How does an antibody grip a surface where greasy side chains sit among charged ones? On this target, a RelE/ParE family toxin from a type II toxin-antitoxin system, the site spans helices and neighbouring strands. Burying its hydrocarbon is favorable, but taking water away from its charges has a cost.

Target sequence: MLAPLYRPRAAYDLESIVIYLGEVQKVPKSARKVYDSIVEAIDHLCKTPELGRPFADERLSHQGYRSWLVSPYRIFYSFNSENLIVWRIIHTRQDIDDFAFIDIDD

Starting antibody Fv: VH: EVQLVQSGAEVKKPGSSVKVSCKASGGSFSSHAISWVRQAPGQGLEWMGGIIPMFGTANYAQKFQGRVTITADESTSTAYMELSSLRSEDTAVYYCARGEGLLITGGIGSWGQGTLVTVSS VL: NFMLTQPHSVSESPGKTVTISCTRSSGSIEDYGVYWYQQRPGSAPTTVIYRSNKRPSGVPDRFSGSIDSSSNSASLTISGLKTEDEADYYCQSSDSHGTVLVFGGGTKLTVL

Predicted starting complex, target first:
């Protein structure tokens, strides 16, 4: 069973989602549900990391990047022998190209 | 500019409990993690646990599980740490610390002034 | 569960440069990130480096942080040492999901 690891941008993504729902939209119960759903999905992927969909882009696929849907968000991750590495957590309604989760600032 | 003001020093007997308060001002309270960190005389910093006030749920270091309770009151922007079954080894300065962000995983941005708790018979 | 290991003490003369190391026992220190805190005697800690290499407002640019992924370690570097830099320095990192913070054992910096 892998240990989950949030890259700094993924931690920021998750915080931004939760703060938006809880403080801007004033729906803290929904913010908590979304947080719990994402964490539960990541824990599930830690048990079976191959469940996520590989990318069609060969460069990203060769680096082992995968995605997993927790509607309306998508978790972008990879894994090694110790960790499930979470790169991004992005709303599916964003216009996202396969390269969007590669974060130079990270 | 965020300020964290803690309750005053306390002297306690072994077997009793202590509850330290931490009032935050100058920033959003619910959207930043609050951690409690202690430091015994001449020793290093030891994380005890933390809370995300928006969620109201706390996480604890395994060493303190079952003896520490961390709570937050959003209406007063105040976090609390209660440590029970006190022993002489619990003599320390107790700091509250406001996280840089919502999740405890981030580092600490602001520190309270510390609260000395002395446990002696 | 992991540990952060720091040297117990370092010393150096005013005007010189010192480097304090922080080694993470498991999990990538680069991926989890590192924070550095300064604690002068009798005072609460203050944050001098966040997110491995960034300085909060008001922290002099002679303080810098870096990561060495090959040794799984972080470094705090203080150049142009001043006597006011004499303090204890702690590194800090975290686990997944934000459930645990871990501090290094601390390093006493003496400026001779």
């Amino acid at each position: 069973m892998l240990a989950p690891l949030y890259r700094p941008r993924a931690a920021y993504d998750l915080e931004s989602i939760v703060i938006y729902l809880g403080e801007v939209q004033k729906v803290p119960k929904s913010a908590r549900k979304v947080y719990d759903s994402i964490v539960e999905a990541i824990d599930h992927l830690c048990k079976t990391p191959e469940l996520g969909r590989p990318f069609a882009d060969e460069r990203l696929s060769h680096q082992g990047y995968r995605s997993w849907l927790v509607s309306p968000y998508r978790i972008f991750y990879s894994f090694n022998s110790e960790n499930l590495i979470v790169w991004r957590i992005i709303h599916t309604r964003q216009d996202i190209d396969d390269f969007a989760f590669i974060d130079i600032d990270d | 500019e965020v300020q964290l003001v803690q309750s005053g020093a306390e002297v306690k007997k072994p077997g009793s409990s202590v509850k330290v308060s931490c009032k935050a001002s100058g920033g959003s309270f619910s959207s930043h993690a609050i951690s409690w960190v202690r430091q015994a005389p001449g020793q290093g910093l030891e994380w005890m646990g933390g809370i995300i006030p928006m969620f109201g749920t706390a996480n604890y270091a395994q060493k303190f599980q079952g003896r520490v309770t961390i709570t937050a009151d959003e209406s007063t922007s105040t976090a609390y740490m209660e440590l029970s079954s006190l022993r002489s080894e619990d003599t320390a300065v107790y700091y509250c610390a406001r996280g840089e962000g919502l999740l405890i995983t981030g580092g600490i941005g602001s520190w309270g002034q510390g609260t000395l708790v002395t446990v002696s018979s | 569960n992991f540990m952060l290991t720091q040297p117990h003490s370092v010393s150096e003369s005013p005007g010189k440069t010192v480097t304090i190391s922080c080694t993470r026992s498991s999990g990538s220190i680069e991926d989890y990130g590192v924070y550095w805190y300064q604690q002068r005697p009798g005072s609460a800690p203050t944050t001098v480096i966040y997110r491995s290499n960034k300085r909060p407002s008001g922290v002099p640019d002679r303080f810098s942080g870096s990561i060495d992924s090959s040794s799984n370690s972080a470094s705090l570097t203080i150049s142009g040492l001043k006597t006011e830099d004499e303090a204890d320095y702690y590194c800090q990192s975290s686990d997944s999901h934000g459930t645990v913070l871990v501090f290094g054992g601390g390093t006493k910096l003496t400026v001779l």

Every structure and binding outcome here is computed, and none is measured. Numbering is sequential along each chain. Antibody residues are marked VH or VL, and unmarked residues belong to the target. Each step is compared with the parent sequence, the best design so far.

## Step 1

VH Phe55 lies against Val18, Arg32 and Tyr35, and VL Ser96 against Pro4. Do VH Phe55His and VL Ser96Arg hurt binding?

Prediction: Yes, they hurt. No reliable pose emerges, though histidine may be too polar for this patch.

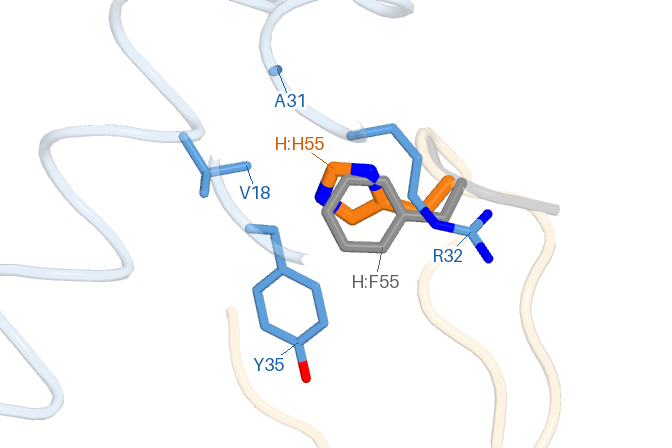
VH Phe55His overlaid on the parent pose near Val18, Arg32 and Tyr35, with the old side chain gray, the new orange and target residues blue. Throughout, dashed lines are the polar contacts of just the one model drawn; the text counts only contacts that most of the models share.

## Step 2

VH Phe55 rests on that same patch, while VL Gly27 has no steady partner. What is the verdict on VH Phe55Tyr with VL Gly27Asp?

Prediction: Detrimental. The antibody's placement is uncertain, so either the hydroxyl or the new charge could be responsible.

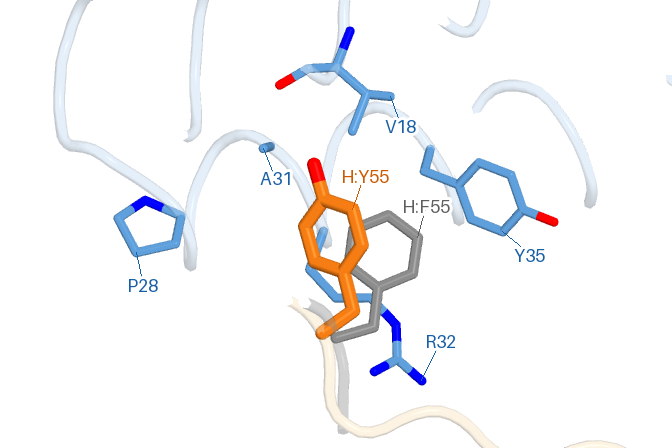
VH Phe55Tyr overlaid on the parent pose near Val18, Arg32 and Tyr35.

## Step 3

VH Ser30 hydrogen-bonds to Glu23, VH Ser31 touches Ile19, and VH Gly101 grazes Glu15. VL His97 sits among Pro4, Tyr6, Val39 and Ile42, hydrogen-bonding to Tyr6 and Asp43. Take VH Ser30Lys, VH Ser31Lys, VH Gly101Tyr and VL His97Ile: gain, loss, or wash?

Prediction: Loss. The new contacts are unresolved, but isoleucine cannot reproduce histidine's hydrogen bonds, which may contribute.

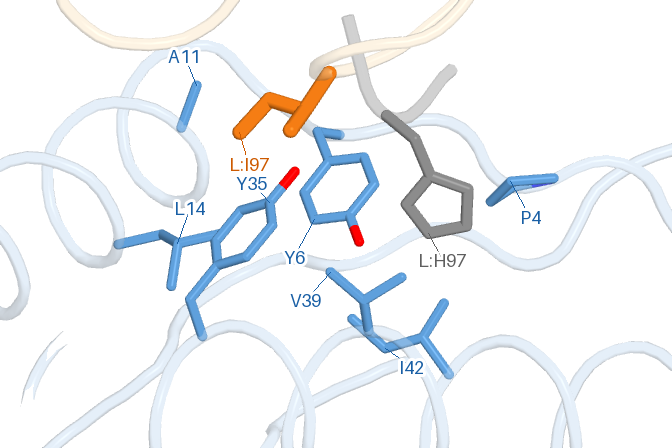
VL His97Ile near Pro4, Tyr6, Val39 and Ile42.

## Step 4

VH Thr57 brushes Arg32, while VH Glu100, VH Thr105 and VL Glu30 make no lasting contact. Do VH Thr57Ile, VH Glu100Arg, VH Thr105Ser and VL Glu30Phe hurt binding?

Prediction: No, they help, and all four enter the parent sequence. VH Ile57 settles against Arg32, and VL Phe30 skims Arg7 and Asp106. VH Arg100 and VH Ser105 find no steady partner, and VL His97 loses Tyr6 and Val39. Better packing may help, as may shedding negative charge near an acidic helix, but no change is isolated.

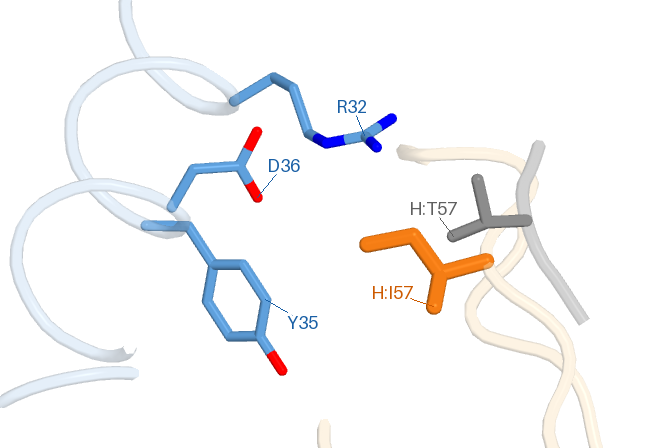
VH Thr57Ile beside Arg32, Tyr35 and Asp36.

## Step 5

Now VH Ile57 meets Arg32, VH Leu103 meets Glu15, and VL Ser96 meets Ala3. VL Asp31 touches Leu5 and forms a salt bridge with Arg7. What is the verdict on VH Ile57Thr, VH Leu103Met, VL Asp31Phe and VL Ser96Leu?

Prediction: Strongly detrimental, with no dependable pose. Giving back the Arg32 packing is one possible cost.

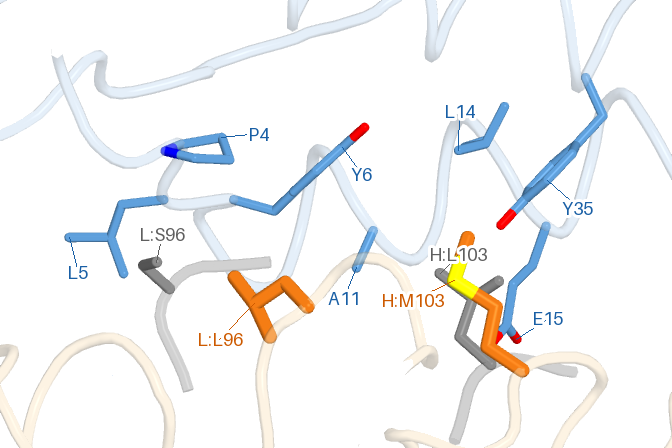
VH Leu103Met and VL Ser96Leu with Pro4, Leu14, Glu15 and Tyr35.

## Step 6

VH Leu102 and VH Leu103 press against Glu15 and make backbone hydrogen bonds to it, the former also reaching Val18. VH Gly106 lacks a steady contact, and VL Asp31 pairs with Arg7. Are VH Leu102Arg, VH Leu103Phe, VH Gly106Tyr and VL Asp31Gly a gain, loss, or wash?

Prediction: A large loss. Three bulkier residues may distort the VH CDR3 loop, though no trustworthy structure shows this.

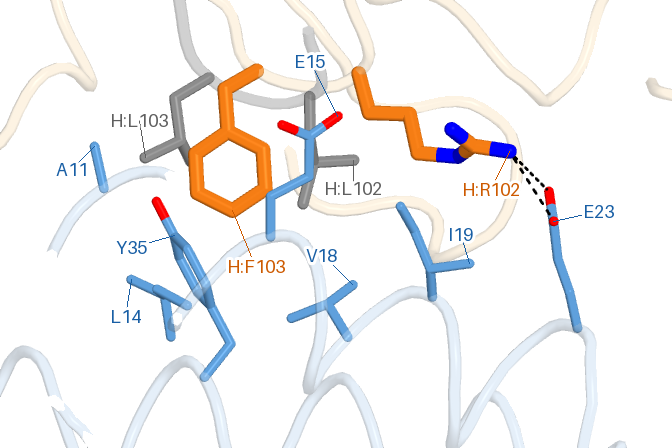
VH Leu103Phe and VH Leu102Arg near Leu14, Glu15 and Val18.

## Step 7

VH Ser31 leans on Ile19, and VL Ser96 on Ala3. Do VH Ser31Asn and VL Ser96Val hurt binding?

Prediction: Yes, badly. The pose is unsettled, and contacts do not explain why such modest enlargements cost so much.

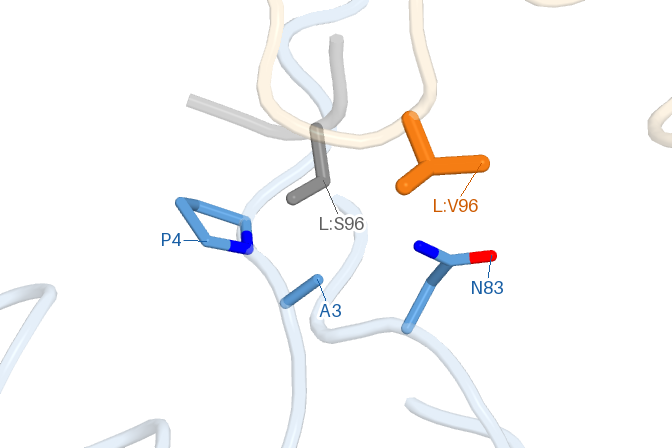
VL Ser96Val beside Ala3, Pro4 and Asn83.

## Step 8

VH Leu103 holds Glu15, while VH Gly106 has no regular partner. What is the verdict on VH Leu103Phe with VH Gly106Glu?

Prediction: Neutral, so the parent sequence stays. The ring reaches Leu14, Glu15 and Tyr35, but the backbone hydrogen bond goes, and VH Glu106 sits near the like-charged Glu15. Packing gains and polar costs may cancel.

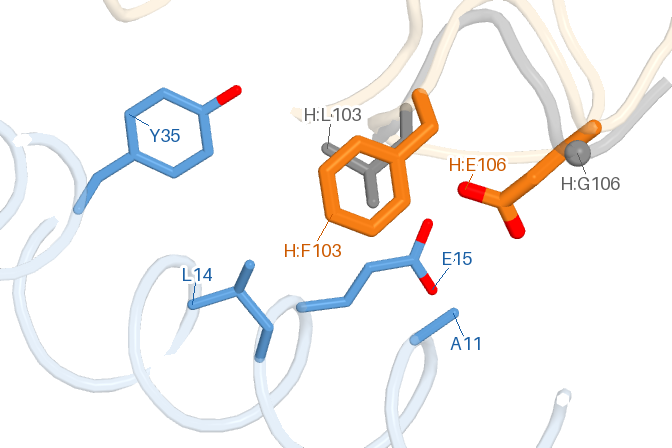
VH Leu103Phe and VH Gly106Glu near Leu14, Glu15 and Tyr35.

## Step 9

VH Leu103 contacts Glu15, and VL Tyr32 rests on Leu5 while hydrogen-bonding to Asn83. Consider VH Leu103Ile with VL Tyr32Leu: gain, loss, or wash?

Prediction: A heavy loss, without a clear binding geometry. Losing tyrosine's hydrogen bond could matter, as could isoleucine's branching next to the backbone.

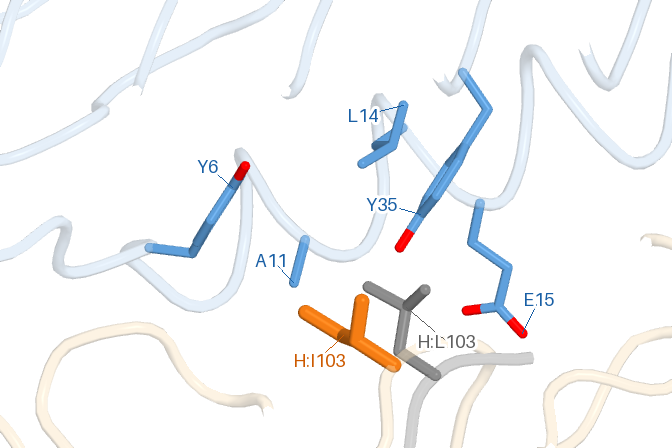
VH Leu103Ile near Ala11, Leu14 and Glu15.

## Step 10

VH Phe55 nestles among Val18, Ala31, Arg32 and Tyr35, and VH Leu102 touches Glu15 and Val18. VL Asp31 meets Leu5 and Arg7, and VL Ser96 meets Ala3. What is the verdict on VH Phe55Val, VH Leu102Ile, VL Asp31Ser and VL Ser96Arg?

Prediction: Severely detrimental. No convincing complex forms in the model, perhaps partly because valine cannot fill the ring's space.

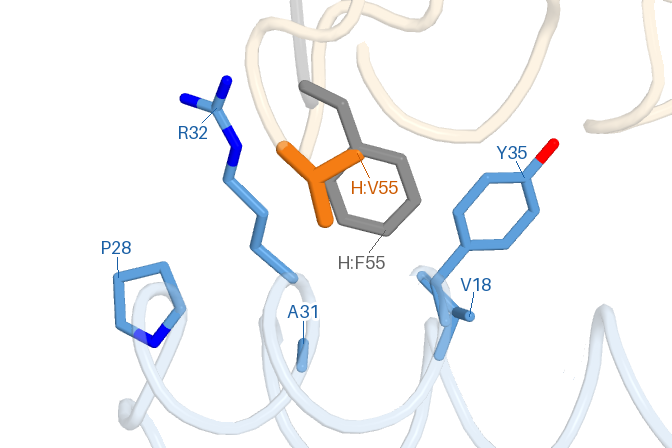
VH Phe55Val near Val18, Ala31, Arg32 and Tyr35.

## Step 11

VH Phe55 and VH Ile57 share Arg32, VL Asp31 pairs with Arg7, and VL Ser96 touches Ala3. Do VH Phe55Tyr, VH Ile57Gln, VL Asp31Gly and VL Ser96Gly hurt binding?

Prediction: Yes. The arrangement is uncertain, but added polarity may weaken packing around Arg32, and the glycines may loosen the VL loops.

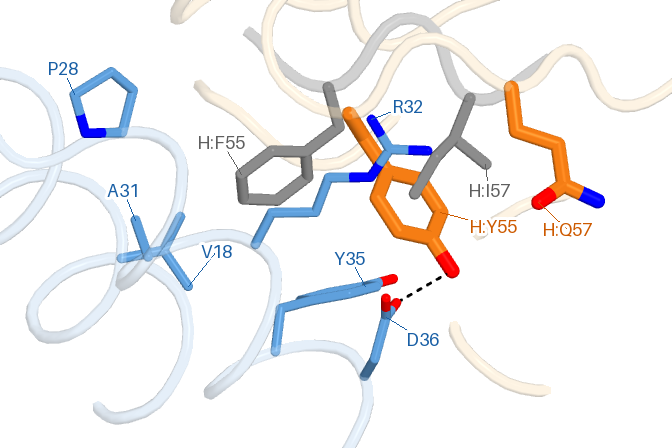
VH Phe55Tyr and VH Ile57Gln near Val18, Arg32 and Tyr35.

## Step 12

VH Ser31 touches Ile19, VH Leu103 touches Glu15, and VL Ser96 touches Ala3, while VL Phe30 grazes Arg7 and Asp106. Are VH Ser31Thr, VH Leu103Trp, VL Phe30Ser and VL Ser96Ile a gain, loss, or wash?

Prediction: Loss. VH Trp103 covers Ala11, Leu14, Glu15 and Tyr35 and hydrogen-bonds to Ala11's backbone, while VH Thr31 adds Glu23. Yet both new VL residues make only glancing contact, VH Ser28 and VH Met54 lose Glu23, and VL His97 loses Pro4. Local gains seem outweighed by losses elsewhere.

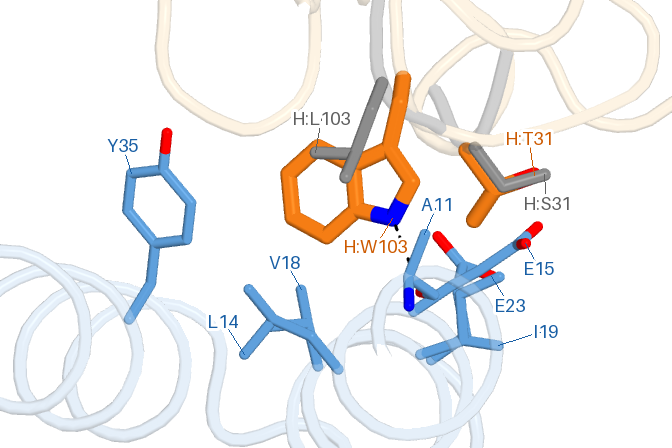
VH Leu103Trp and VH Ser31Thr with Ala11, Glu15, Ile19 and Glu23.

## Step 13

VH Ser31 lies on Ile19, VH Leu102 and VH Leu103 hold Glu15, and VL Asp31 meets Leu5 and Arg7. What is the verdict on VH Ser31Ala, VH Leu102Lys, VH Leu103Ala and VL Asp31Trp?

Prediction: Highly detrimental, leaving no credible pose. Removing both leucines plausibly strips hydrophobic packing from the helix.

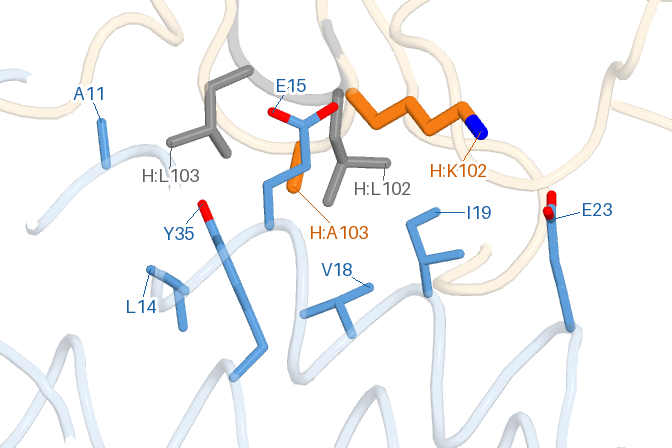
VH Leu102Lys and VH Leu103Ala near Leu14, Glu15 and Val18.

## Step 14

VH Leu103 bonds to Glu15, and VL Asp31 bridges to Arg7. Take VH Leu103Phe with VL Asp31Gln: gain, loss, or wash?

Prediction: A wash, and neither is kept. The ring again adds Leu14 and Tyr35 while losing the backbone bond. VL Gln31 keeps Leu5 and makes a backbone hydrogen bond with Arg7, suggesting that the salt bridge is replaceable.

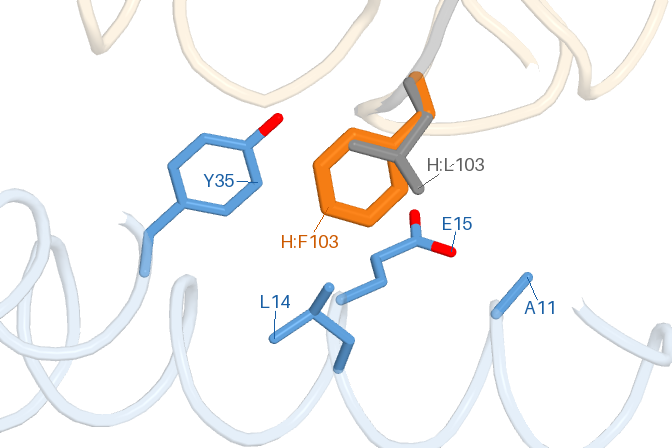
VH Leu103Phe beside Leu14, Glu15 and Tyr35.

## Step 15

VH Ser30 bonds to Glu23, and VH Leu102 contacts Glu15 and Val18. VL Phe30 skims Arg7 and Asp106, and VL His97 touches Pro4. Do VH Ser30Ala, VH Leu102Asp, VL Phe30Tyr and VL His97Phe hurt binding?

Prediction: Yes, greatly. The antibody cannot be placed reliably, but aspartate may repel Glu15, and alanine lacks the hydroxyl for Glu23.

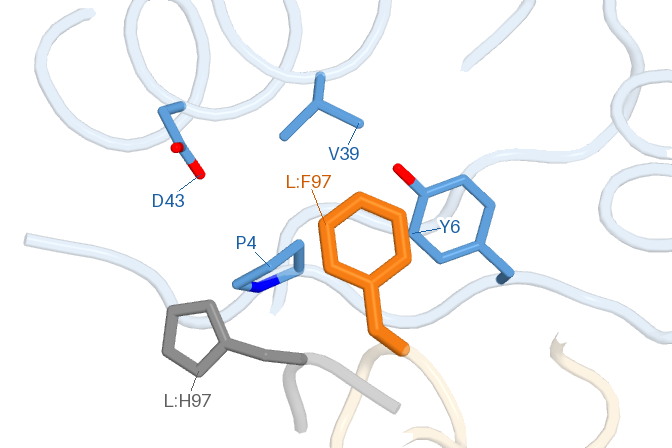
VL His97Phe overlaid on the parent pose near Pro4, Tyr6, Val39 and Asp43.

## Step 16

VH Leu102 sits against Glu15 and Val18, while VL Arg51 just reaches Pro8. What is the verdict on VH Leu102Asp with VL Arg51Phe?

Prediction: Strongly detrimental, with the geometry unresolved. This second failure with aspartate supports repulsion from Glu15, though the VL change may contribute.

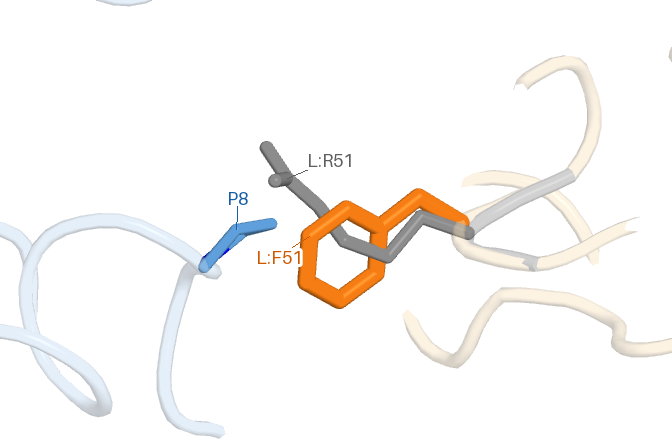
VL Arg51Phe overlaid on the parent pose beside Pro8.

## Step 17

VH Gly101 only brushes Glu15, and VL Ser96 rests on Ala3. Are VH Gly101Ile and VL Ser96Pro a gain, loss, or wash?

Prediction: A large gain, and both are kept. VH Ile101 lies across Glu15 and Ile19, and VL Pro96 meets Pro4. VH Arg100 now forms a salt bridge with Glu15, VH Ser31 reaches Glu23, and VH Met54 reaches Pro28. However, VH Leu102 leaves Val18, and VH Leu103 loses its backbone bond. Isoleucine may fill a gap while proline stiffens its loop, but their shares cannot be separated.

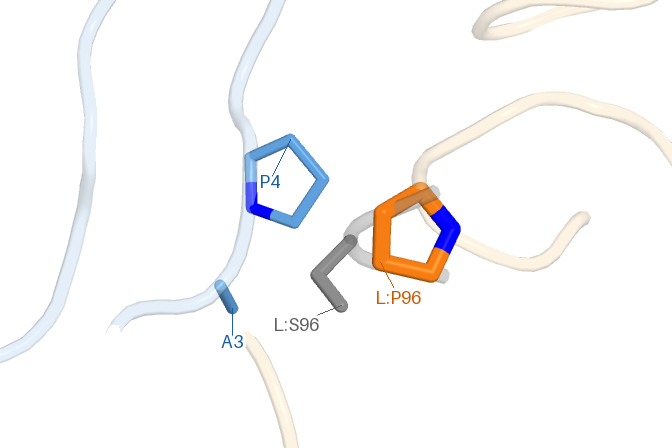
VL Ser96Pro beside Ala3 and Pro4.

## What does this target want?

The best design overall: VH: EVQLVQSGAEVKKPGSSVKVSCKASGGSFSSHAISWVRQAPGQGLEWMGGIIPMFGIANYAQKFQGRVTITADESTSTAYMELSSLRSEDTAVYYCARGRILLISGGIGSWGQGTLVTVSS VL: NFMLTQPHSVSESPGKTVTISCTRSSGSIFDYGVYWYQQRPGSAPTTVIYRSNKRPSGVPDRFSGSIDSSSNSASLTISGLKTEDEADYYCQSSDPHGTVLVFGGGTKLTVL

It carries VH Thr57Ile, VH Glu100Arg, VH Gly101Ile, VH Thr105Ser, VL Glu30Phe and VL Ser96Pro. Its predicted binding is far better than the starting antibody's, with moderate confidence in the interface.

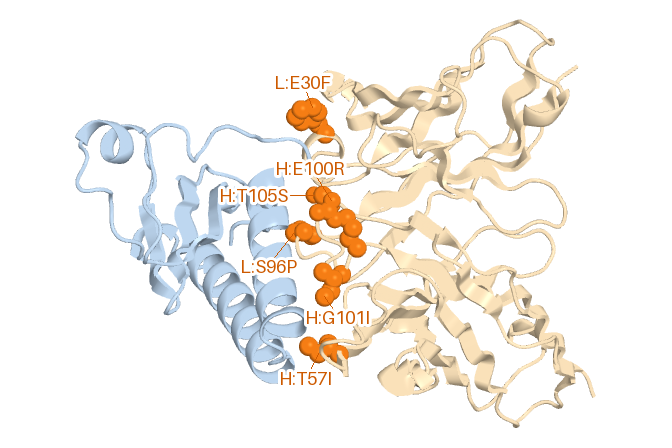
The final complex, with the target pale blue, the antibody pale orange and changed side chains as orange spheres.

The predictions favor hydrophobic packing along the helices: VH Met54 and VH Phe55 around Val18, VH Ile57 on Arg32, VH Ile101 on Ile19, VH Leu102 on Leu14 and Tyr35, and VH Ile104 on Ala11. The acids take polar partners, with VH Arg100 for Glu15, VH serines 28, 30 and 31 for Glu23, and VL His97 for Asp43. Along the strand, the rings of VL Tyr32 and VL Pro96 cover Leu5 and Pro4.

Because changes always come in groups, the cautions are tentative. The predictions disfavor replacing VH Phe55 or VH Leu102, especially with an acid near Glu15, and show no net reward for larger rings at VH 103. At VL 96, proline is the only replacement tried that appears in an improved design.